Student: What chemical problem does this site on the HTH marR-type domain-containing protein from Rhodobacterales pose?

Tutor: Its largely helical surface mixes greasy side chains with amides and charges of both signs. A binder has to cover the nonpolar parts without stranding polar groups away from water.

Student: Here is the target: MSDRQLKLDDQLCFALYAATNAITRAYKPRLELIGLTYPQYLVMMTLWQHGALNIRQIGKRLKLPANGITPMLDRLEEAGFITRMRDRRDRRIVNIELTPRGAELEQQAANIQLAVVCETQMQEGALNSLRSELQALTEKLETEGETTD

And here is the starting design, a 68-residue minibinder: SRANVLRYAALQRQLDEVAEEIRRSGRAATKAQREEVPSLLMQKLKLGPDPAVRQYLFEQAAARRRRQ

Modelled complex:
Amino acid sequence: MSDRQLKLDDQLCFALYAATNAITRAYKPRLELIGLTYPQYLVMMTLWQHGALNIRQIGKRLKLPANGITPMLDRLEEAGFITRMRDRRDRRIVNIELTPRGAELEQQAANIQLAVVCETQMQEGALNSLRSELQALTEKLETEGETTD
Amino acid sequence: SRANVLRYAALQRQLDEVAEEIRRSGRAATKAQREEVPSLLMQKLKLGPDPAVRQYLFEQAAARRRRQ
């Protein structure tokens, strides 16, 4: 009798699940010290990197739908880290901008990122290679889901 | 206070130095660095609420934008 067996330790899907949980746990207590959750930290990073963005642009960069981002923006605005501003050229567009308090967080967040990188005990080259492979996987899976029409 | 601004800036320089040491080594952070970075970070975060430190950070952010 032949049995096919799925071994957890052989599964890429589990490795990704476990690694995501581990990295999130490493960031959580440190980010709480500056008033951010991990998803909020990712939103802030788009703004630190690109400056003012609208909701669609943030969603595209984070690969999240607008309805998943709006609650995070509400909380970030309530915390005083961002403001919403109508676009001068098209008032239907709402741009998200950092406040001075939100801009101040970038240096602290960078130091938190350093602490988490140190905790991984991985060298920069290994981390860069891992990131690149994960990005390639994501792109392939997203392309497979697209229609040609 | 001004003393807290100087301490904050010194702590950031120490963190920058550790980051550069790790980068230059091409190796993972040592046990000492893994202990030092969180300690320096916590010391900086305790100074963050100081109004003088907040003003200093605002001025630094403005200066960085001008150099871009």
């Amino acid at each position: 009798m032949s049995d096919r067996q799925l071994k957890l330790d052989d599964q890429l899907c589990f490795a990704l699940y476990a690694a995501t949980n581990a990295i999130t746990r490493a960031y959580k207590p440190r980010l709480e010290l500056i008033g951010l959750t991990y998803p909020q930290y990712l939103v802030m990073m788009t703004l630190w990197q690109h400056g003012a963005l609208n909701i669609r642009q943030i969603g595209k960069r984070l690969k999240l739908p607008a309805n998943g981002i709006t609650p995070m923006l509400d909380r970030l605005e309530e915390a005083g880290f961002i403001t919403r501003m109508r676009d001068r050229r098209d008032r239907r567009i709402v741009n998200i901008e950092l406040t001075p308090r939100g801009a101040e967080l970038e240096q602290q967040a960078a130091n938190i990122q350093l602490a988490v990188v140190c905790e991984t005990q991985m060298q920069e080259g290994a981390l860069n290679s891992l990131r690149s492979e994960l990005q390639a996987l994501t792109e392939k899976l997203e392309t497979e889901g697209e229609t040609t029409d | 206070s001004r003393a807290n601004v100087l301490r904050y800036a010194a702590l950031q320089r120490q963190l920058d130095e550790v980051a550069e040491e790790i980068r230059r080594s091409g190796r993972a952070a040592t046990k000492a660095q893994r202990e030092e970075v969180p300690s320096l970070l916590m010391q900086k975060l305790k100074l963050g609420p100081d109004p003088a430190v907040r003003q200093y950070l605002f001025e630094q952010a403005a200066a960085r934008r001008r150099r871009q």

How are mutations judged?

Tutor: Nothing is measured in a lab; both the structures and the rankings are computed predictions. Each step mutates the best binder so far, called the parent, and is compared with it.

Student: What happens in the first step, R23Q with R54Y?

Tutor: It ranks far lower. In the parent, binder R23 on helix 1 only grazes target E124, and binder R54 on helix 3 lies near the like-charged target R101. Removing that repulsion sounds helpful, but the mutant has no reliable predicted placement, so I cannot trace the loss to either mutation.

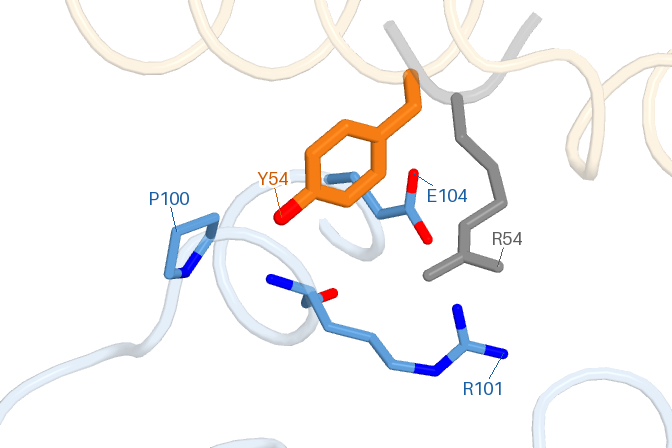
R54Y near target P100, R101 and E104, with the old side chain gray, the new one orange and target residues blue. Here and below, any dashes link polar atoms that lie close in one sampled model; a bond that most other predictions lack is treated as absent in the text.

Student: What about Q12M?

Tutor: That ranks lower. Binder Q12, on helix 1, rests against target Q107 and hydrogen-bonds to target N111. Methionine has a similar reach but no amide. The new complex is too uncertain to inspect, though losing that hydrogen bond is a plausible cause.

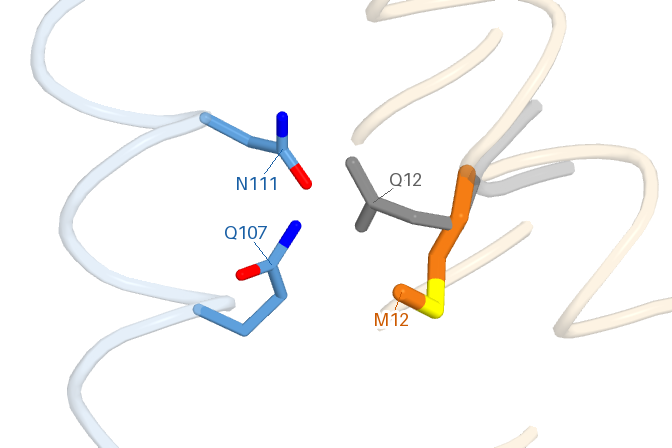
Q12M beside target Q107 and N111.

Student: And R34F with L45D?

Tutor: The pair ranks far lower, with no dependable binding arrangement. Both sit on binder helix 2, where R34 lay against target C118 and Q121, and L45 against target L33 and Q108. Putting a carboxylate beside a leucine could be costly, but so could exchanging a flexible arginine for a rigid ring.

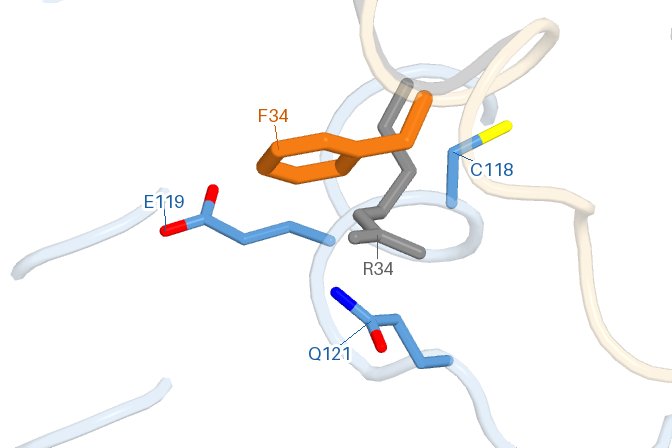
R34F with target C118, E119 and Q121.

Student: How do A28P and F58R fare?

Tutor: They rank about level with the parent. In the binder's loop, P28 keeps alanine's contacts with target Q121 and M122 and adds Q123. On helix 3, R58 still touches target P100 and forms a salt bridge with target E104. Binder K44, however, loses its hydrogen bond to target Q107, so gains and losses may cancel.

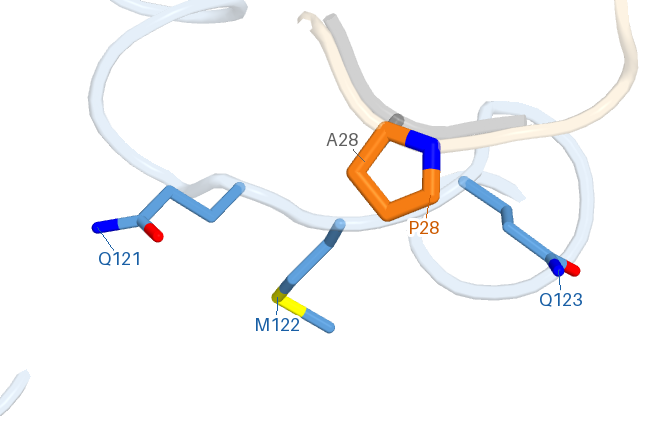
A28P alongside target Q121, M122 and Q123.

Student: Next comes L41M with L57E.

Tutor: This design ranks higher and becomes the parent. The contacts hardly explain it: binder M41 on helix 2 meets target N111 and I112 as leucine did, and binder E57 on helix 3 still touches target E104, despite their shared charge. Binder M42 even loses target L33. Neither mutation can take the credit alone.

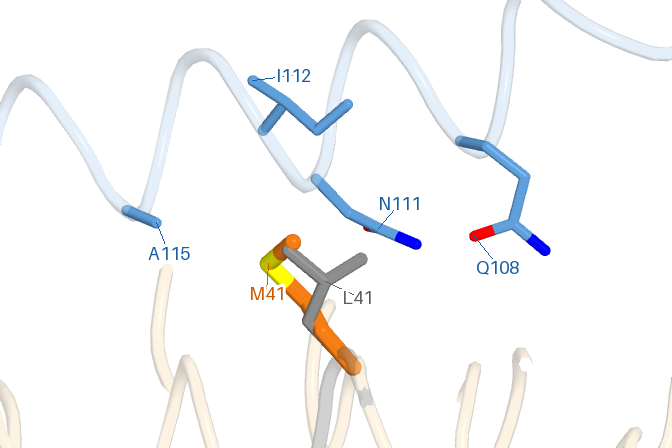
L41M among target Q108, N111, I112 and A115.

Student: What does P38E do?

Tutor: It ranks higher, and is carried forward. Proline at this helix 2 position had no lasting contact, whereas glutamate forms a salt bridge with target R30. Binder M41 now reaches R30 too, binder M42 regains target L33, and binder R34 meets target E119. The charge pair, perhaps helped by a more regular helix without proline, seems to outweigh placing E38 near that same acidic E119.

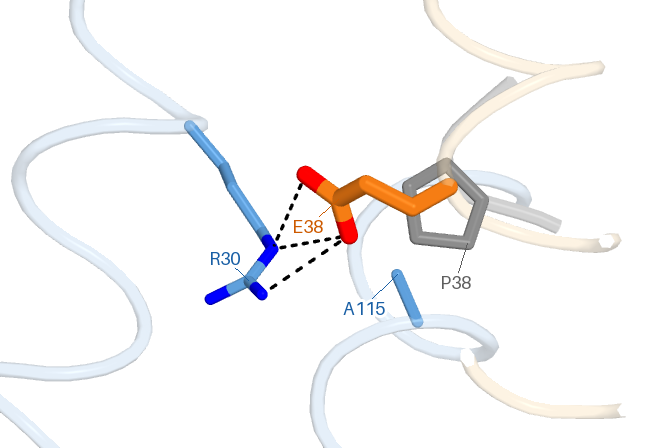
P38E with target R30 and A115.

Student: And A63E?

Tutor: The rank is essentially unchanged. Neither alanine nor glutamate at this helix 3 position holds a contact with the target, so the added charge has no partner there.

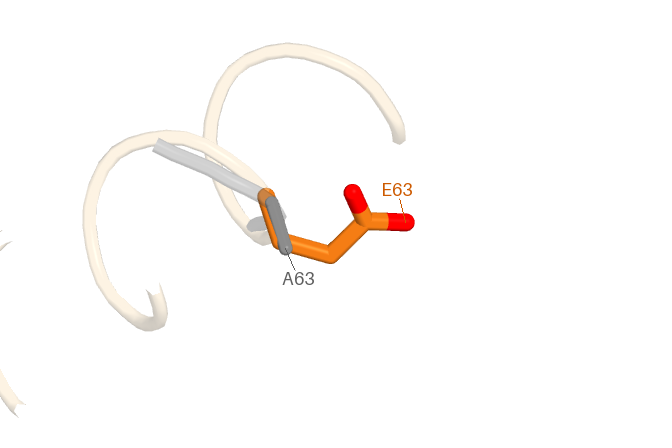
A63E, with no target residue near enough to draw.

Student: Suppose A32E is combined with F58R.

Tutor: That ties with the parent. Binder position 32, on helix 2, stays clear of the target. Binder R58 again bridges to target E104, while binder A61 meets target A103 and binder R65 hydrogen-bonds to the backbone of target W48. Extra contacts do not guarantee a better rank.

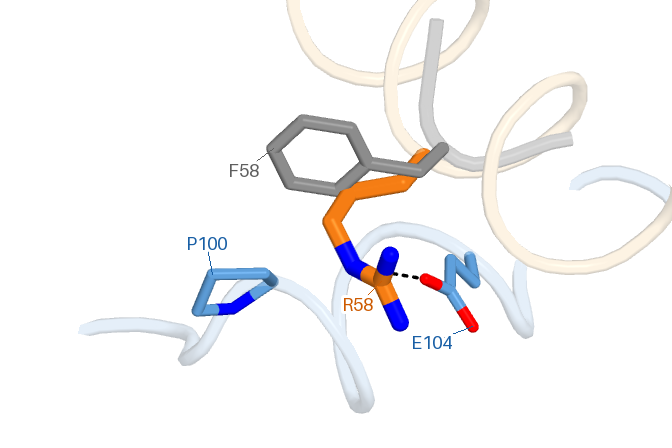
F58R next to target P100 and E104.

Student: What follows from A28L with L45F?

Tutor: A lower rank. Binder L28 adds target Q123, much as proline did. Binder F45 keeps target L33 but loses Q108, and binder R34 slips off target E119. A broad aromatic ring may fit position 45 less well than leucine, although the loop mutation could also contribute.

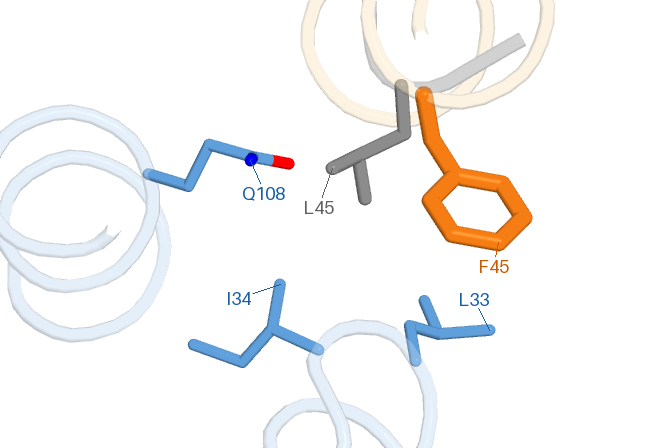
L45F near target L33, I34 and Q108.

Student: How about R27E with R34H?

Tutor: Together they rank lower. Binder loop position 27 merely brushes target Q123 with either charge. Binder H34 retains target C118 and E119 but no longer reaches Q121. Histidine is shorter and mostly neutral, so it may suit this acidic neighborhood less well, though its effect is not isolated.

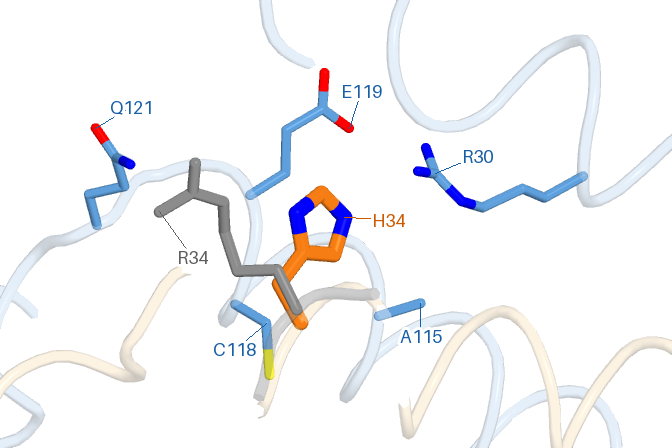
R34H with target R30, A115, C118, E119 and Q121.

Student: What if M41L restores the original leucine?

Tutor: It ranks about the same, so methionine stays. Binder L41 keeps target N111 and I112 but gives up R30 and A115, while binder Y8 gains a hydrogen bond to target Q108. Either nonpolar side chain serves here, which cautions against crediting methionine for the earlier gain.

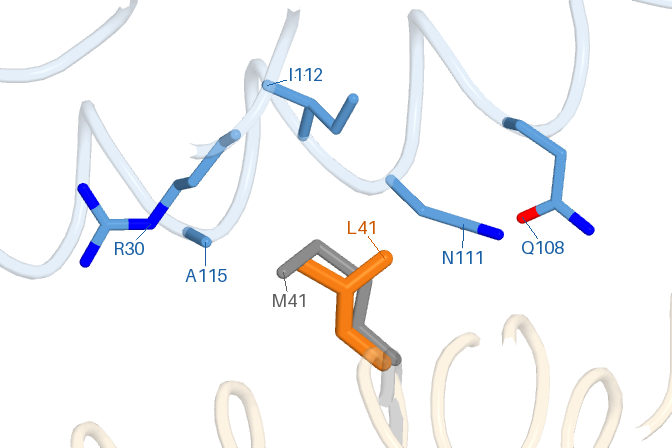
M41L among target R30, Q108, N111, I112 and A115.

Student: Then K44S with E57L?

Tutor: This ranks far higher, giving a new parent. On binder helix 2, K44 hydrogen-bonded to target Q107; the much smaller S44 instead bonds to target N111 and makes a backbone hydrogen bond with Q108. Binder L57 spreads across target E104, Q107 and Q108, where glutamate touched only E104. Binder Y8 also nestles against Q108 and hydrogen-bonds to it.

Student: But isn't leucine the starting residue at 57?

Tutor: Yes, and there it touched only target E104. Its wider contact now suggests that serine makes room for closer packing, while leucine also removes an acid beside an acid. Since they arrive together, their shares remain unknown.

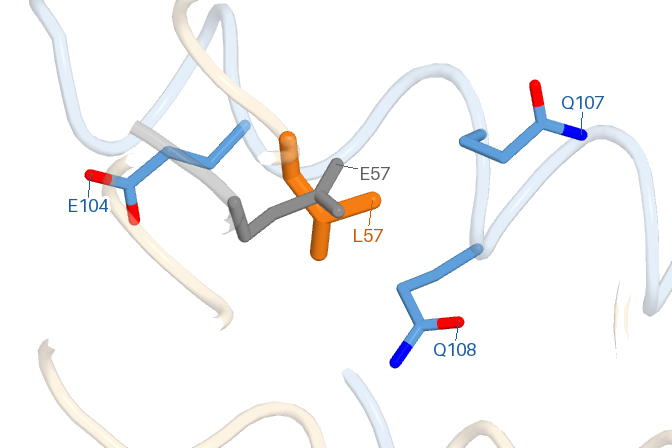
E57L against target E104, Q107 and Q108.

Student: What is the effect of R54K?

Tutor: The rank barely moves. In this parent, binder R54 forms a salt bridge with target E104, and lysine preserves it while avoiding the close approach to target R101. Binder Y8 and S44 each lose an interaction with target Q108, possibly offsetting that relief. Either positive side chain seems acceptable.

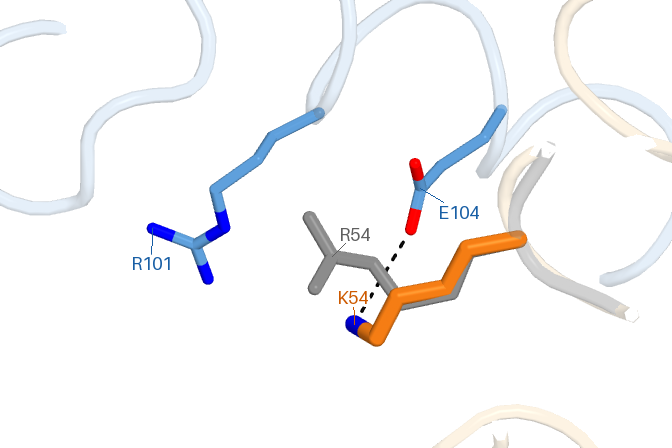
R54K with target R101 and E104.

Student: And F58R by itself?

Tutor: It comes out level with the parent. Binder F58 covers target P100 and A103; arginine keeps P100 but trades A103 for a salt bridge with target E104. Nonpolar packing and charge pairing appear to be of similar value here.

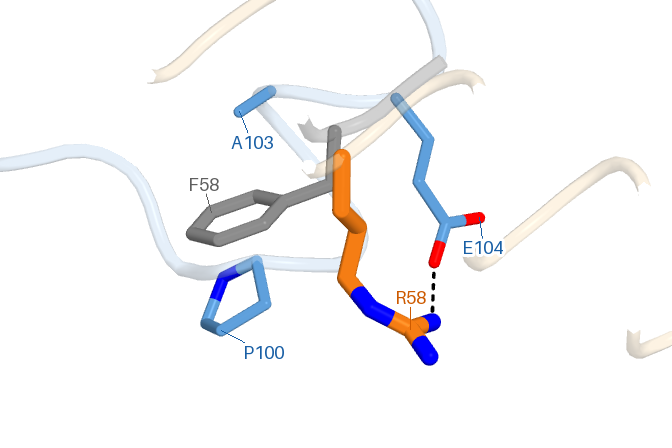
F58R beside target P100, A103 and E104.

Student: What about M41I with A61I?

Tutor: Those rank far lower. Binder I41 holds only target N111, losing R30, I112 and A115, and binder Y8, V37 and M42 lose packing too. Binder I61, on helix 3, touches target A103 just as alanine did. Since leucine was tolerated at 41, isoleucine's branching next to the backbone may be the trouble, or the added bulk at 61 may push the surfaces apart.

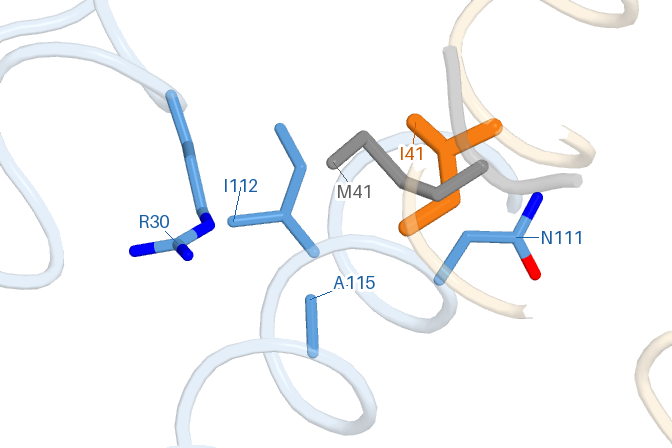
M41I with target R30, N111, I112 and A115.

Student: How do A19M and R23Y compare with the parent?

Tutor: They rank about equally with it. On binder helix 1, M19 extends from target L114 to C118, and Y23 lies against target E124, which arginine hardly reached. Binder V37 loses L114, so the larger side chains may mostly redistribute the packing.

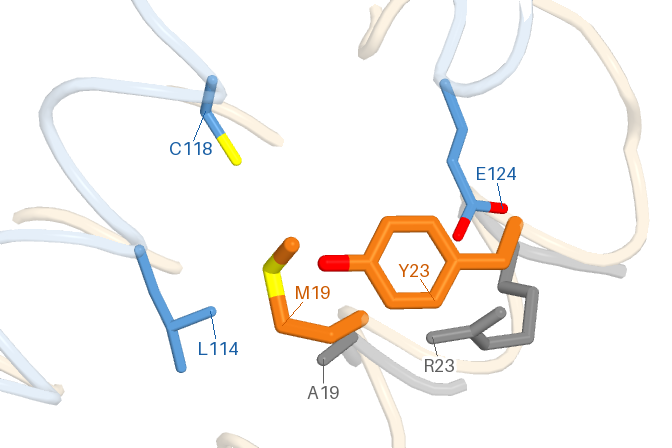
A19M and R23Y near target L114, C118 and E124.

Student: And R34P with R64K?

Tutor: That combination ranks lower. Binder P34 keeps target C118 and Q121 but loses E119. On binder helix 3, R64 had a salt bridge with target E106, which the shorter lysine scarcely reaches. Binder Y8 also lets go of target Q108, and new helix 1 contacts with target L114 and E124 apparently fail to compensate. Either proline's backbone constraint or the lost bridge could be responsible.

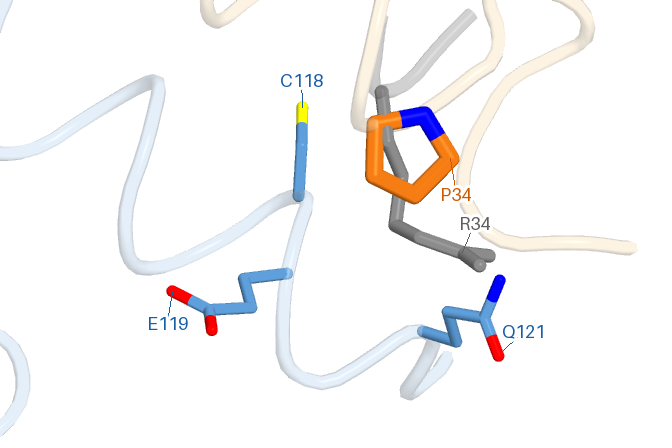
R34P with target C118, E119 and Q121.

Student: What does R27T do?

Tutor: It leaves the rank much as it was. Threonine, like arginine, only skims target Q123, so this binder loop position seems to contribute little.

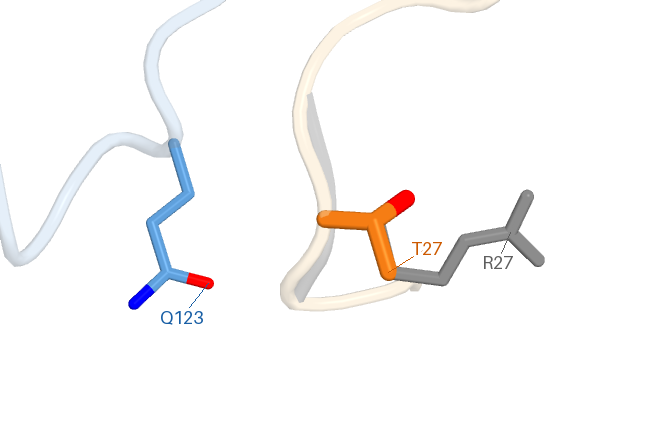
R27T near target Q123.

Student: Which design is best overall?

Tutor: The parent produced by K44S and E57L. It ranks far higher than the start and has a confidently predicted interface. With position 57 back to leucine, its net mutations are P38E, L41M and K44S, all on helix 2.

Its sequence is: SRANVLRYAALQRQLDEVAEEIRRSGRAATKAQREEVESLMMQSLKLGPDPAVRQYLFEQAAARRRRQ

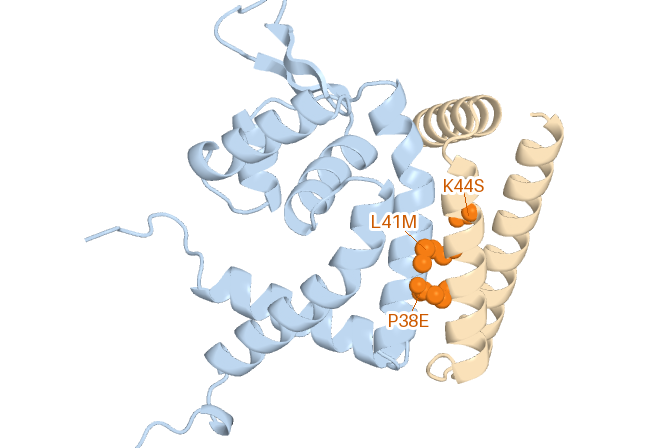
The final complex, with the target pale blue, the binder pale orange and side chains that differ from the start as orange spheres.

Student: So what does this target want from a binder?

Tutor: The predictions favor nonpolar packing interwoven with well-placed polar groups. On binder helix 2, V37, methionine or leucine at 41, M42 and L45 cover target L33 and the stretch from I112 to C118. The target amides Q107, Q108 and N111 are best served by hydrogen bonds from binder Y8, Q12 and a small S44, accompanied by L57.

Around that center, the favored design pairs binder E38 with target R30, a positive residue at binder 54 with target E104, and binder R64 with target E106. Binder R34 lies along target C118, E119 and Q121. Binder 58 accepts phenylalanine or arginine, while the changes tried at 19, 28, 32 and 63, and threonine at 27, bring no gain.

The predictions argue against methionine in place of binder Q12. They also discourage replacing binder R34 or L45, putting isoleucine at 41 and 61, or using tyrosine at 54 or lysine at 64, though all that evidence comes from paired mutations. Above all, they favor a close fit at the center over simply accumulating contacts around the edge.